Engineer: The target is a bacteriophage tail tape measure C-terminal domain-containing protein from Alphaproteobacteria, possibly just one domain of it: MTITPINVPDLINQIKTQATAILGQNIETAQGFSQQQLAAMAQQAETIAGGIASGEIRPSLQQFFLDQLKQSAQNFVRVLVGLSLVTAEQLWNGVVGTLWGALSGATGLHFTPPAWGQ

The starting design is a 67-residue minibinder: MDLIEIVKEIASNDQGSVYDFFKAYRILLSLLADAEDDDDDDDDDDIIAELKEIFNTLQKKINKKLS

Co-folded model of the target and the binder:
Amino acid sequence: MTITPINVPDLINQIKTQATAILGQNIETAQGFSQQQLAAMAQQAETIAGGIASGEIRPSLQQFFLDQLKQSAQNFVRVLVGLSLVTAEQLWNGVVGTLWGALSGATGLHFTPPAWGQ
Amino acid sequence: MDLIEIVKEIASNDQGSVYDFFKAYRILLSLLADAEDDDDDDDDDDIIAELKEIFNTLQKKINKKLS
């Protein structure tokens, strides 16, 4: 089966692993890191994927919900303190790459991750 | 109280948990799907716009609560 439903704890861990690799330090020790924001963001991705897969979110409305997930990712990155602009962009790409990849795996569709600042 | 009023009450509740906000999110998804299925005319635009505003309000509350 090519559909991989989102497992929220696994998605959280995937994001932590990606962020830690990008930061060169455990993301959990980064000033401004919010475990609650990360968990909420991962849950939001699961909920959106479920709505897309069930047909509750029609194609015409998918971008609206993706924009909301984008806002959550922006909040997660924006509150981190002391990142260079290059590091913040790299972190963004890692976080949204993981989130949008999980959405694509759970729905069988392709979703392009948003660029930093878009 | 209809479902739209119920979710507006949940979305307006500053004492709600993040878990409660995601329960409201799920209800809102169902209401959005029903509104699109029942649309025979321009009512769809008004109802969809109202639901989107509630989604936006809920997103802002989640971000504020977690920031």
């Amino acid at each position: 089966m090519t559909i991989t439903p989102i497992n929220v704890p696994d998605l959280i861990n995937q994001i932590k692993t990606q962020a830690t690799a990008i930061l060169g330090q455990n993301i959990e020790t980064a000033q401004g890191f919010s475990q609650q924001q990360l968990a909420a963001m991962a849950q939001q991705a699961e909920t959106i994927a479920g709505g897309i897969a069930s047909g509750e979110i029609r194609p015409s409305l998918q971008q609206f919900f993706l924009d909301q997930l984008k806002q959550s990712a922006q909040n997660f990155v924006r509150v981190l303190v002391g990142l260079s602009l290059v590091t913040a962009e790299q972190l963004w790409n890692g976080v949204v790459g993981t989130l949008w990849g999980a959405l694509s795996g759970a729905t069988g569709l392709h979703f392009t991750p948003p660029a930093w600042g878009q | 109280m209809d479902l739209i009023e119920i979710v507006k009450e949940i979305a307006s509740n500053d004492q709600g948990s993040v878990y409660d906000f995601f329960k409201a999110y799920r209800i809102l998804l169902s209401l959005l799907a029903d509104a699109e299925d029942d649309d025979d005319d321009d009512d769809d635009d008004d109802i969809i716009a109202e639901l989107k505003e509630i989604f936006n309000t809920l997103q802002k509350k989640i971000n504020k609560k977690l920031s």

Where do they meet?

Analyst: The binder's second and third helices lie against a mostly helical target surface. It offers hydrophobic Ile57, Leu61, Phe64 and Phe65, several glutamines including Gln44 and Gln68, and charged Glu56 and Arg58 in a loop. Every structure and outcome here is a model's prediction, with nothing measured in a lab.

Engineer: On the binder, what about valine in place of Arg26 and leucine in place of Phe55?

Analyst: The design comes out far behind in the prediction, with no reliable placement on the target. Arg26 only grazed target Thr47, while Phe55 lay against target Phe64 and Phe65 and hydrogen-bonded to Gln68 through backbone. Either mutation could be responsible.

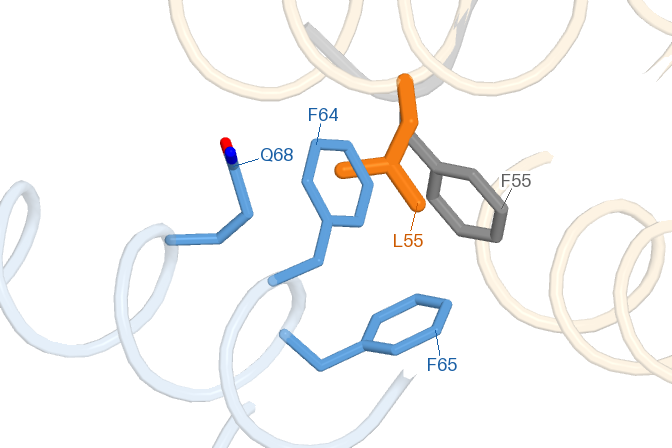
Leucine (new side chain, orange) replaces Phe55 (old, gray) near target Phe64, Phe65 and Gln68 (blue). These views use one predicted model apiece and draw its polar contacts as dashes; a bond that most other predictions lack is treated as absent in the text.

Engineer: Arginine in place of Leu29, with aspartate in place of Glu36?

Analyst: The predicted effect is strongly negative, and the pose becomes uncertain. Leu29 touched target Ile57 and Phe65, probably poor surroundings for a charge. The shorter aspartate might also miss Glu36's salt bridge to target Arg58.

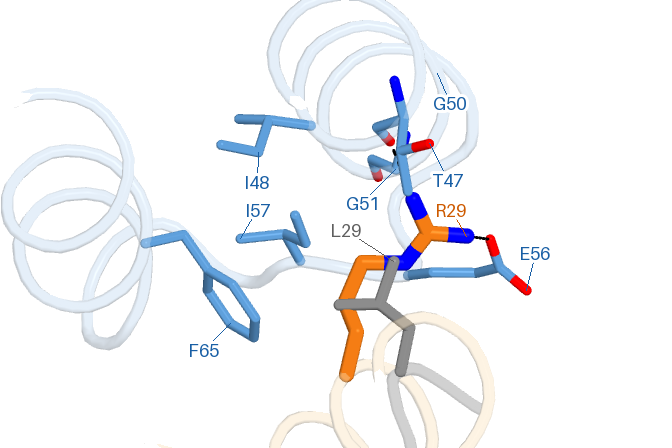
Arginine replaces Leu29 near target Ile57 and Phe65.

Engineer: Leucine in place of Phe55 again, now with serine in place of Asn56?

Analyst: This badly underperforms in silico, without a dependable pose. Both original residues contacted target Phe64 and Gln68. Leucine at 55 is shared with an earlier setback, but neither design isolates it.

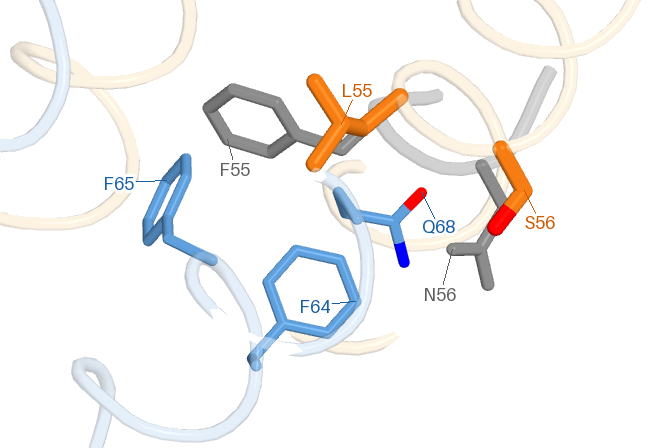
Leucine and serine replace Phe55 and Asn56 near target Phe64, Phe65 and Gln68.

Engineer: Tyrosine in place of Arg26 and isoleucine in place of Lys52?

Analyst: It falls far behind in the prediction, and the model cannot settle on a complex. Lys52 rested against target Phe64, and Arg26 hardly reached the target. Both mutations remove a flexible, positive side chain, but their effects can't be separated.

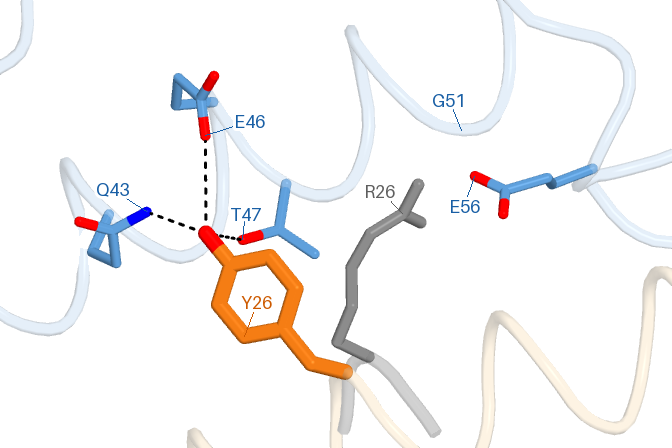
Tyrosine replaces Arg26 near target Gln43, Thr47 and Glu56.

Engineer: Methionine in place of Asp37, plus glutamine in place of Leu66?

Analyst: The predicted effect is about neutral, so the starting design remains the current lead. Asp37's salt bridge to target Arg58 disappears, as do Leu66's contacts with target Gln36 and Gln37 and binder Tyr25's hydrogen bond to target Gln44. Neither new residue makes lasting contact, so those interactions look dispensable here.

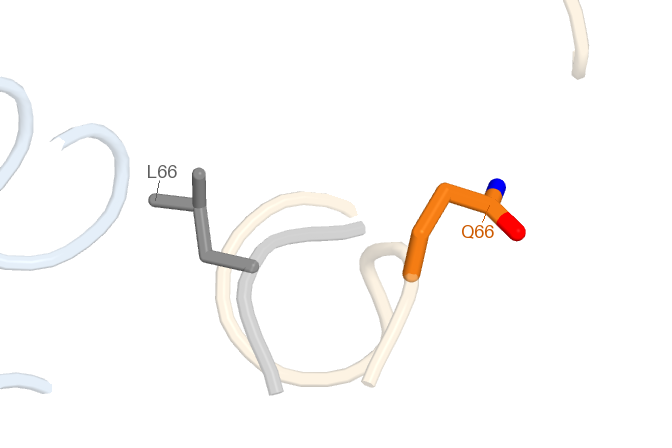
Glutamine replaces Leu66, with the old binder overlaid on the new pose and no target residue close enough to draw.

Engineer: Asparagine in place of Tyr25?

Analyst: That alone puts the design far behind in the prediction, leaving no credible pose. Tyr25 hydrogen-bonded to target Gln44 and Gln68 while touching Thr47 and Phe65. Asparagine is presumably too small to span that mixed polar and hydrophobic patch.

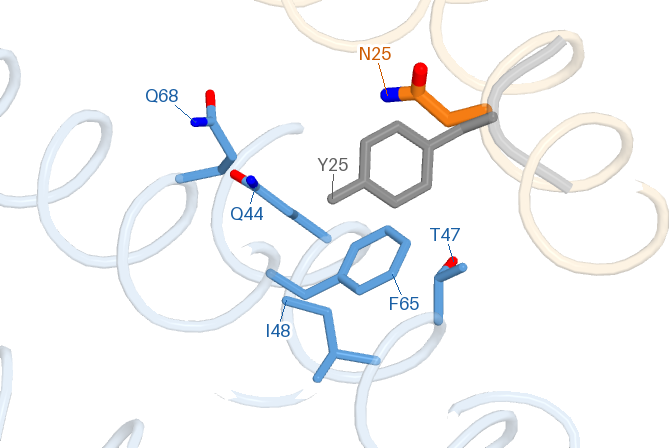
Asparagine replaces Tyr25 near target Gln44, Thr47, Phe65 and Gln68.

Engineer: Arginine in place of Ser30 and histidine in place of Glu36?

Analyst: The pair outperforms in silico and becomes the current lead. Ser30 scarcely reached target Glu56, whereas the long, positive Arg30 forms a salt bridge with it. His36 stays against target Arg58, giving up Glu36's salt bridge and its contact with target Leu61. Either mutation may supply the gain.

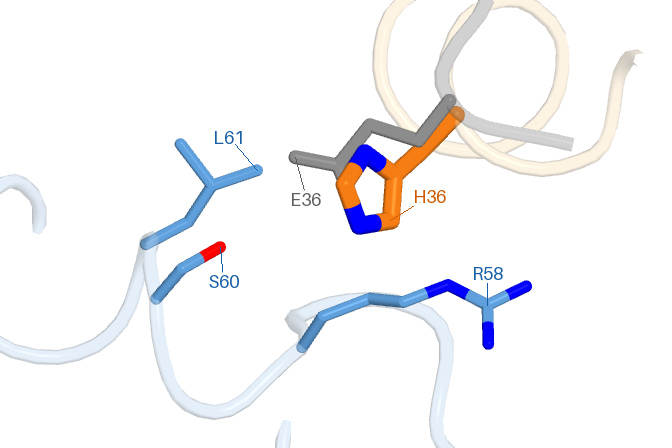
Histidine replaces Glu36 near target Arg58, Ser60 and Leu61.

Engineer: Phenylalanine in place of Leu29, with asparagine in place of Ala33?

Analyst: The predicted effect is heavily negative, with no trustworthy pose. Leu29 sat against target Glu56 and Ile57, and Ala33 against Glu56. Both replacements are larger, so crowding at that loop is plausible.

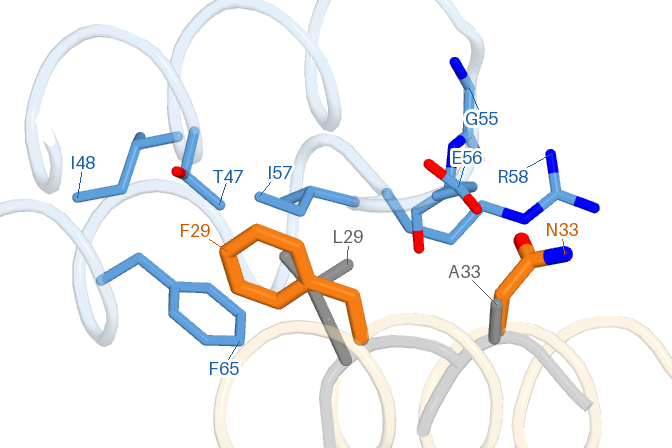
Phenylalanine and asparagine replace Leu29 and Ala33 near target Glu56, Ile57 and Phe65.

Engineer: Glutamine in place of Leu32 and glycine in place of Ser67?

Analyst: This underperforms by a wide margin in silico, and its placement is unresolved. Leu32 covered target Leu61 and Phe65, a greasy surface that probably suits glutamine poorly. Glycine also removes the side chain of Ser67, which hydrogen-bonded to target Asn75, so the cause is ambiguous.

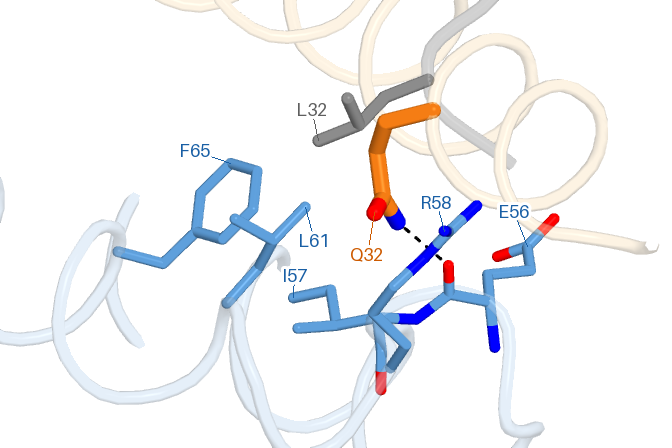
Glutamine replaces Leu32 near target Leu61 and Phe65.

Engineer: Isoleucine in place of Leu29, and phenylalanine in place of Leu66?

Analyst: This comes out ahead in the prediction and takes over as the current lead. Ile29 keeps target Glu56 and Ile57 and adds Phe65, while Phe66 lies against target Gln36 and Gln37 as leucine did. Binder Val18 and Tyr25 gain packing with target Gln36 and Gln44, respectively. The fit seems snugger, though the credit can't be divided.

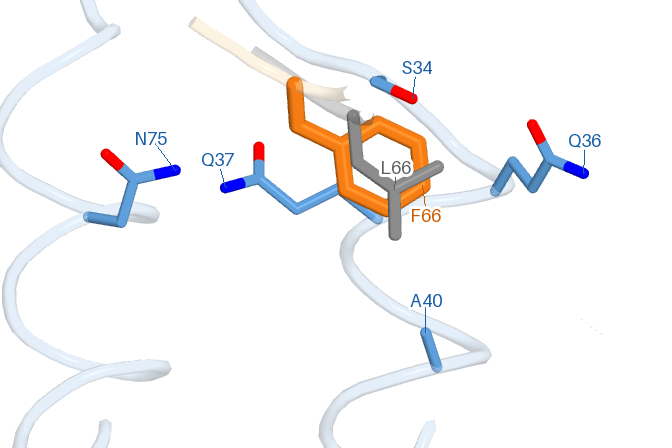
Phenylalanine replaces Leu66 near target Gln36, Gln37 and Ala40.

Engineer: Phenylalanine in place of Leu32, with glutamate in place of Ser67?

Analyst: The predicted effect is negative. Phe32 adds target Phe64 to leucine's contacts, and Glu67 forms a salt bridge with target Arg78. However, binder Tyr25 trades target Phe65 for Ile48, and binder Asn63 loses its hydrogen bond to target Gln71's backbone. The new contacts may come at the expense of the overall fit.

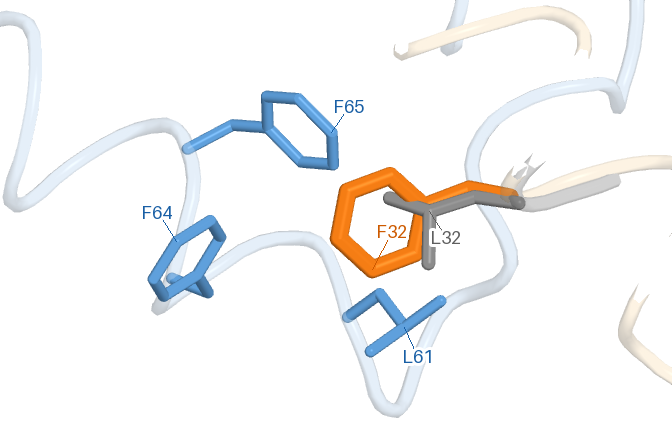
Phenylalanine replaces Leu32 near target Leu61, Phe64 and Phe65.

Engineer: Methionine in place of Ala33?

Analyst: It underperforms in silico. Methionine touches target Glu56 just as alanine did, while binder Asn56 loses contact with target Phe64. The added bulk may nudge the binder out of position.

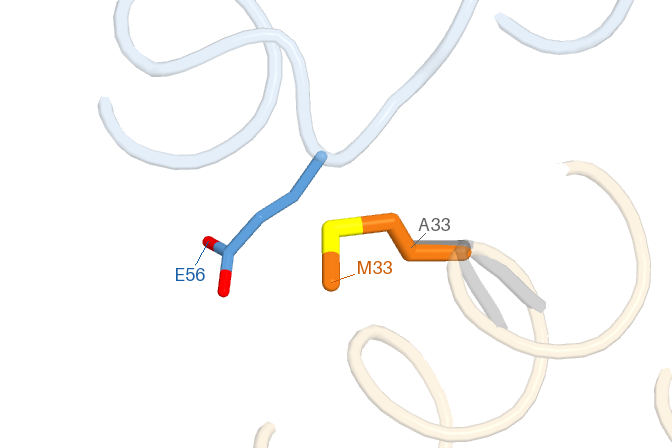
Methionine replaces Ala33 beside target Glu56.

Engineer: Histidine in place of Lys52?

Analyst: The design lands far behind in the prediction. Histidine still meets target Phe64, but despite some gains elsewhere, binder Asn56 loses Phe64 and binder Asn63 loses its bond to target Gln71. Lysine's flexible hydrocarbon stem may fit that ring better, though the contacts hardly explain so large a drop.

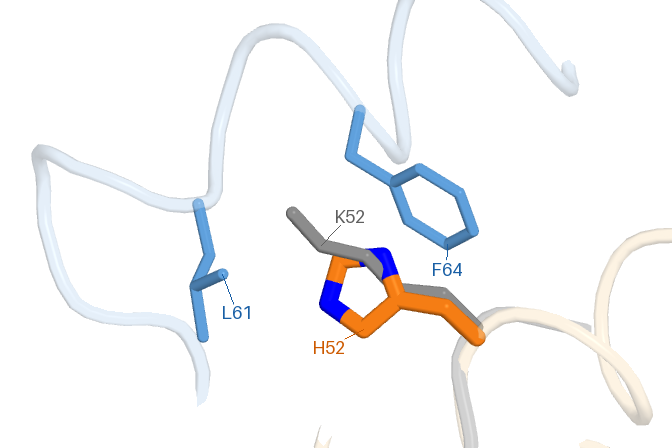
Histidine replaces Lys52 near target Leu61 and Phe64.

Engineer: Threonine in place of Phe55?

Analyst: The predicted effect is strongly positive, making this the current lead. Phenylalanine touched target Phe64 and Phe65; threonine touches Phe64 and Gln68, and binder His36 gains a backbone hydrogen bond with target Arg58. A small, partly polar residue may let the helices seat better. Leucine, seen only in paired mutations, is larger and wholly nonpolar.

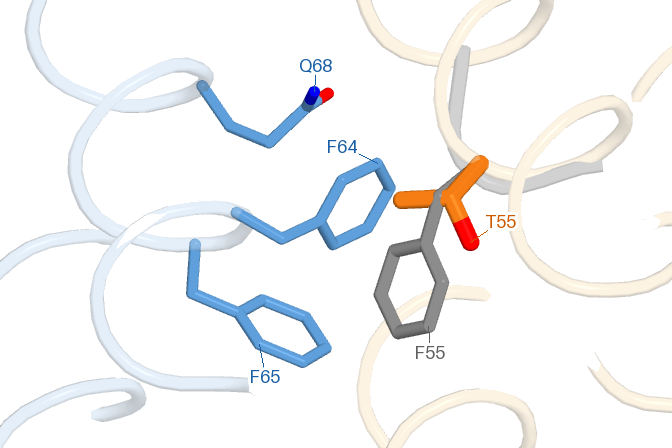
Threonine replaces Phe55 near target Phe64, Phe65 and Gln68.

Engineer: Glutamine in place of Arg26?

Analyst: That comes out behind in the prediction. In the current lead, Arg26 rests against target Thr47, which glutamine only brushes. Arginine's reach probably helps.

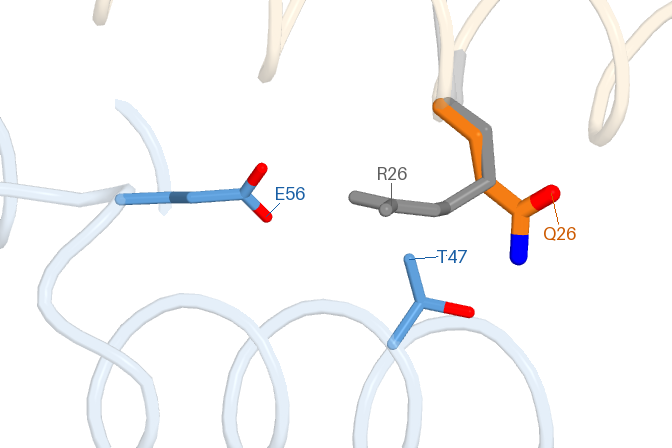
Glutamine replaces Arg26 near target Thr47 and Glu56.

Engineer: Asparagine in place of Gln59?

Analyst: It underperforms severely in silico. Gln59 hydrogen-bonded to target Gln44 and Ser72. Asparagine, one carbon shorter, keeps Gln44 but swaps Ser72 for Gln71 and the Gln68 backbone. New hydrogen bonds appear elsewhere too, yet binder Val18, Ile29 and Thr55 each lose a packing contact, suggesting a shifted interface.

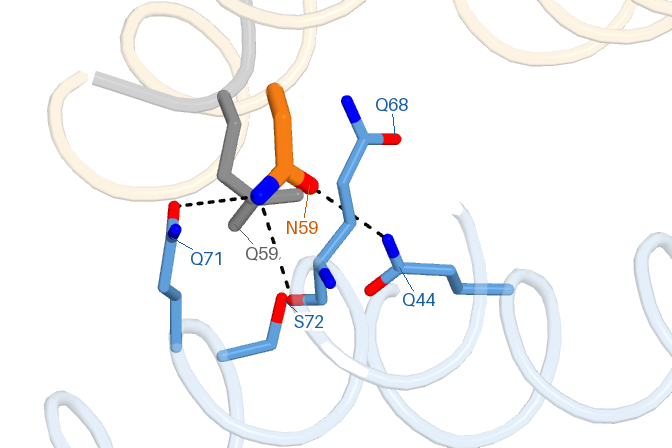
Asparagine replaces Gln59 among target Gln44, Gln68, Gln71 and Ser72.

Engineer: Lysine in place of Asn56, together with asparagine in place of Gln59?

Analyst: The predicted effect is again strongly negative. Lys56 keeps target Phe64 but lacks Asn56's hydrogen bond to target Gln68, and Asn59 again misses target Ser72. Since the mutation at 59 does so poorly alone, lysine's own effect is unclear.

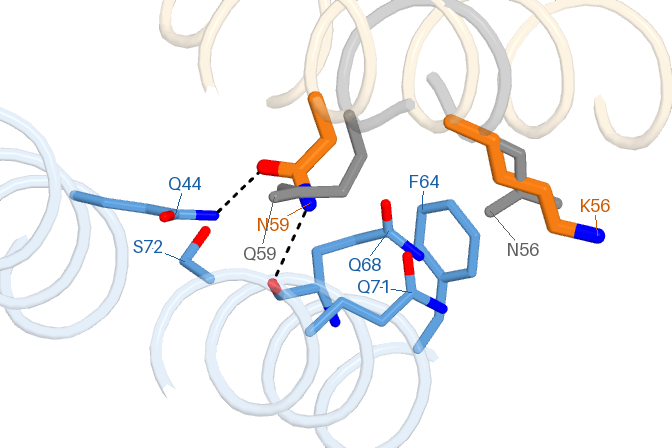
Lysine and asparagine replace Asn56 and Gln59 near target Gln44, Phe64, Gln68 and Ser72.

Engineer: Glutamine in place of Ser67?

Analyst: It comes out level in the prediction, and the current lead stays. Serine now only skims target Asn75 and Val79, whereas glutamine hydrogen-bonds to Asn75. A bond at the binder's tip, competing with water, may add little.

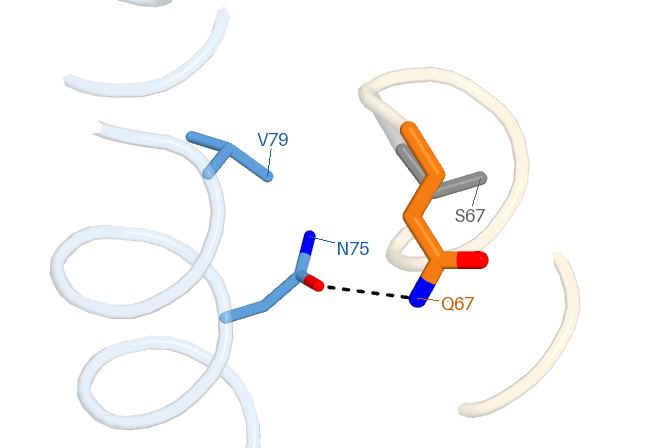
Glutamine replaces Ser67 near target Asn75 and Val79.

Engineer: Histidine in place of Phe66?

Analyst: This finishes far behind in the prediction. Histidine keeps target Gln36 and Gln37, while binder Ile29 loses target Glu56 and binder Arg30 regains its salt bridge there. The contacts don't explain the drop, and polarity alone is a doubtful cause, since glutamine was tolerated here in an earlier paired design.

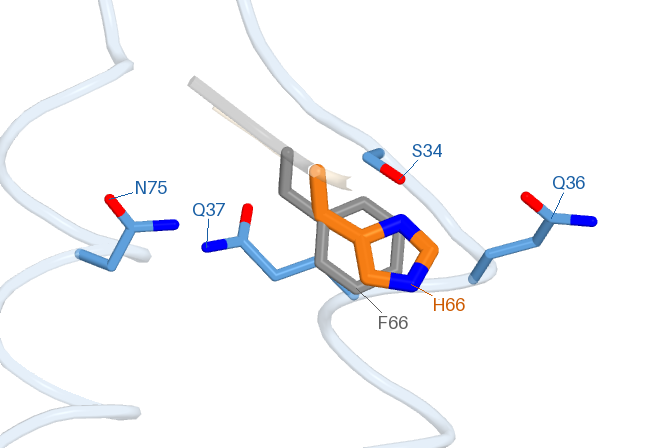
Histidine replaces Phe66 near target Ser34, Gln36, Gln37 and Asn75.

Engineer: Which design is best overall?

Analyst: The one carrying Ile29, Arg30, His36, Thr55 and Phe66. It far outperforms the start in silico, with a confidently predicted interface: MDLIEIVKEIASNDQGSVYDFFKAYRILIRLLADAHDDDDDDDDDDIIAELKEITNTLQKKINKKFS

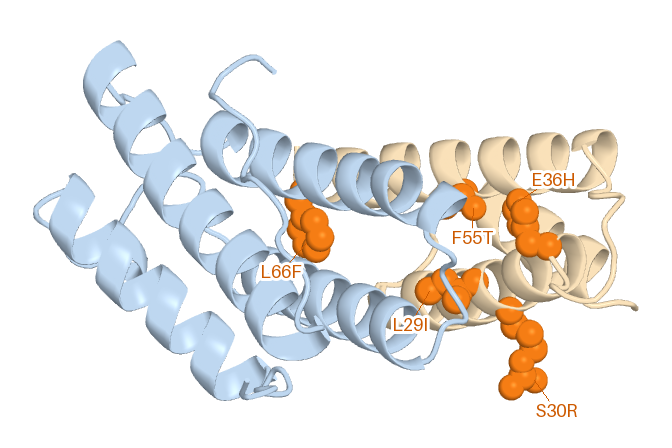
The final complex shows the target in pale blue, the binder in pale orange and the side chains that differ from the start as orange spheres.

Engineer: So what does this target want from a binder?

Analyst: The predictions favor tyrosine at binder position 25, spanning target Gln44, Thr47 and Phe65, and branched aliphatic residues at 29 and 32 against Phe65. Over target Phe64 they favor lysine at 52, small threonine at 55 and asparagine at 56, which also bonds to Gln68. Position 59 needs glutamine's reach to target Gln44 and Ser72.

Around that center, they favor arginine at 26, alanine at 33 and phenylalanine at 66. Arg30 and His36 help as a pair, although Arg30's salt bridge is absent from the final model. Binder Phe22 and Asn63 also make contacts, but no mutation tests them.

The predictions argue against shortening 25, 26 or 59, enlarging 33, or putting histidine at 52 or 66. An added hydrogen bond or salt bridge does not by itself improve predicted binding, especially when established packing is lost.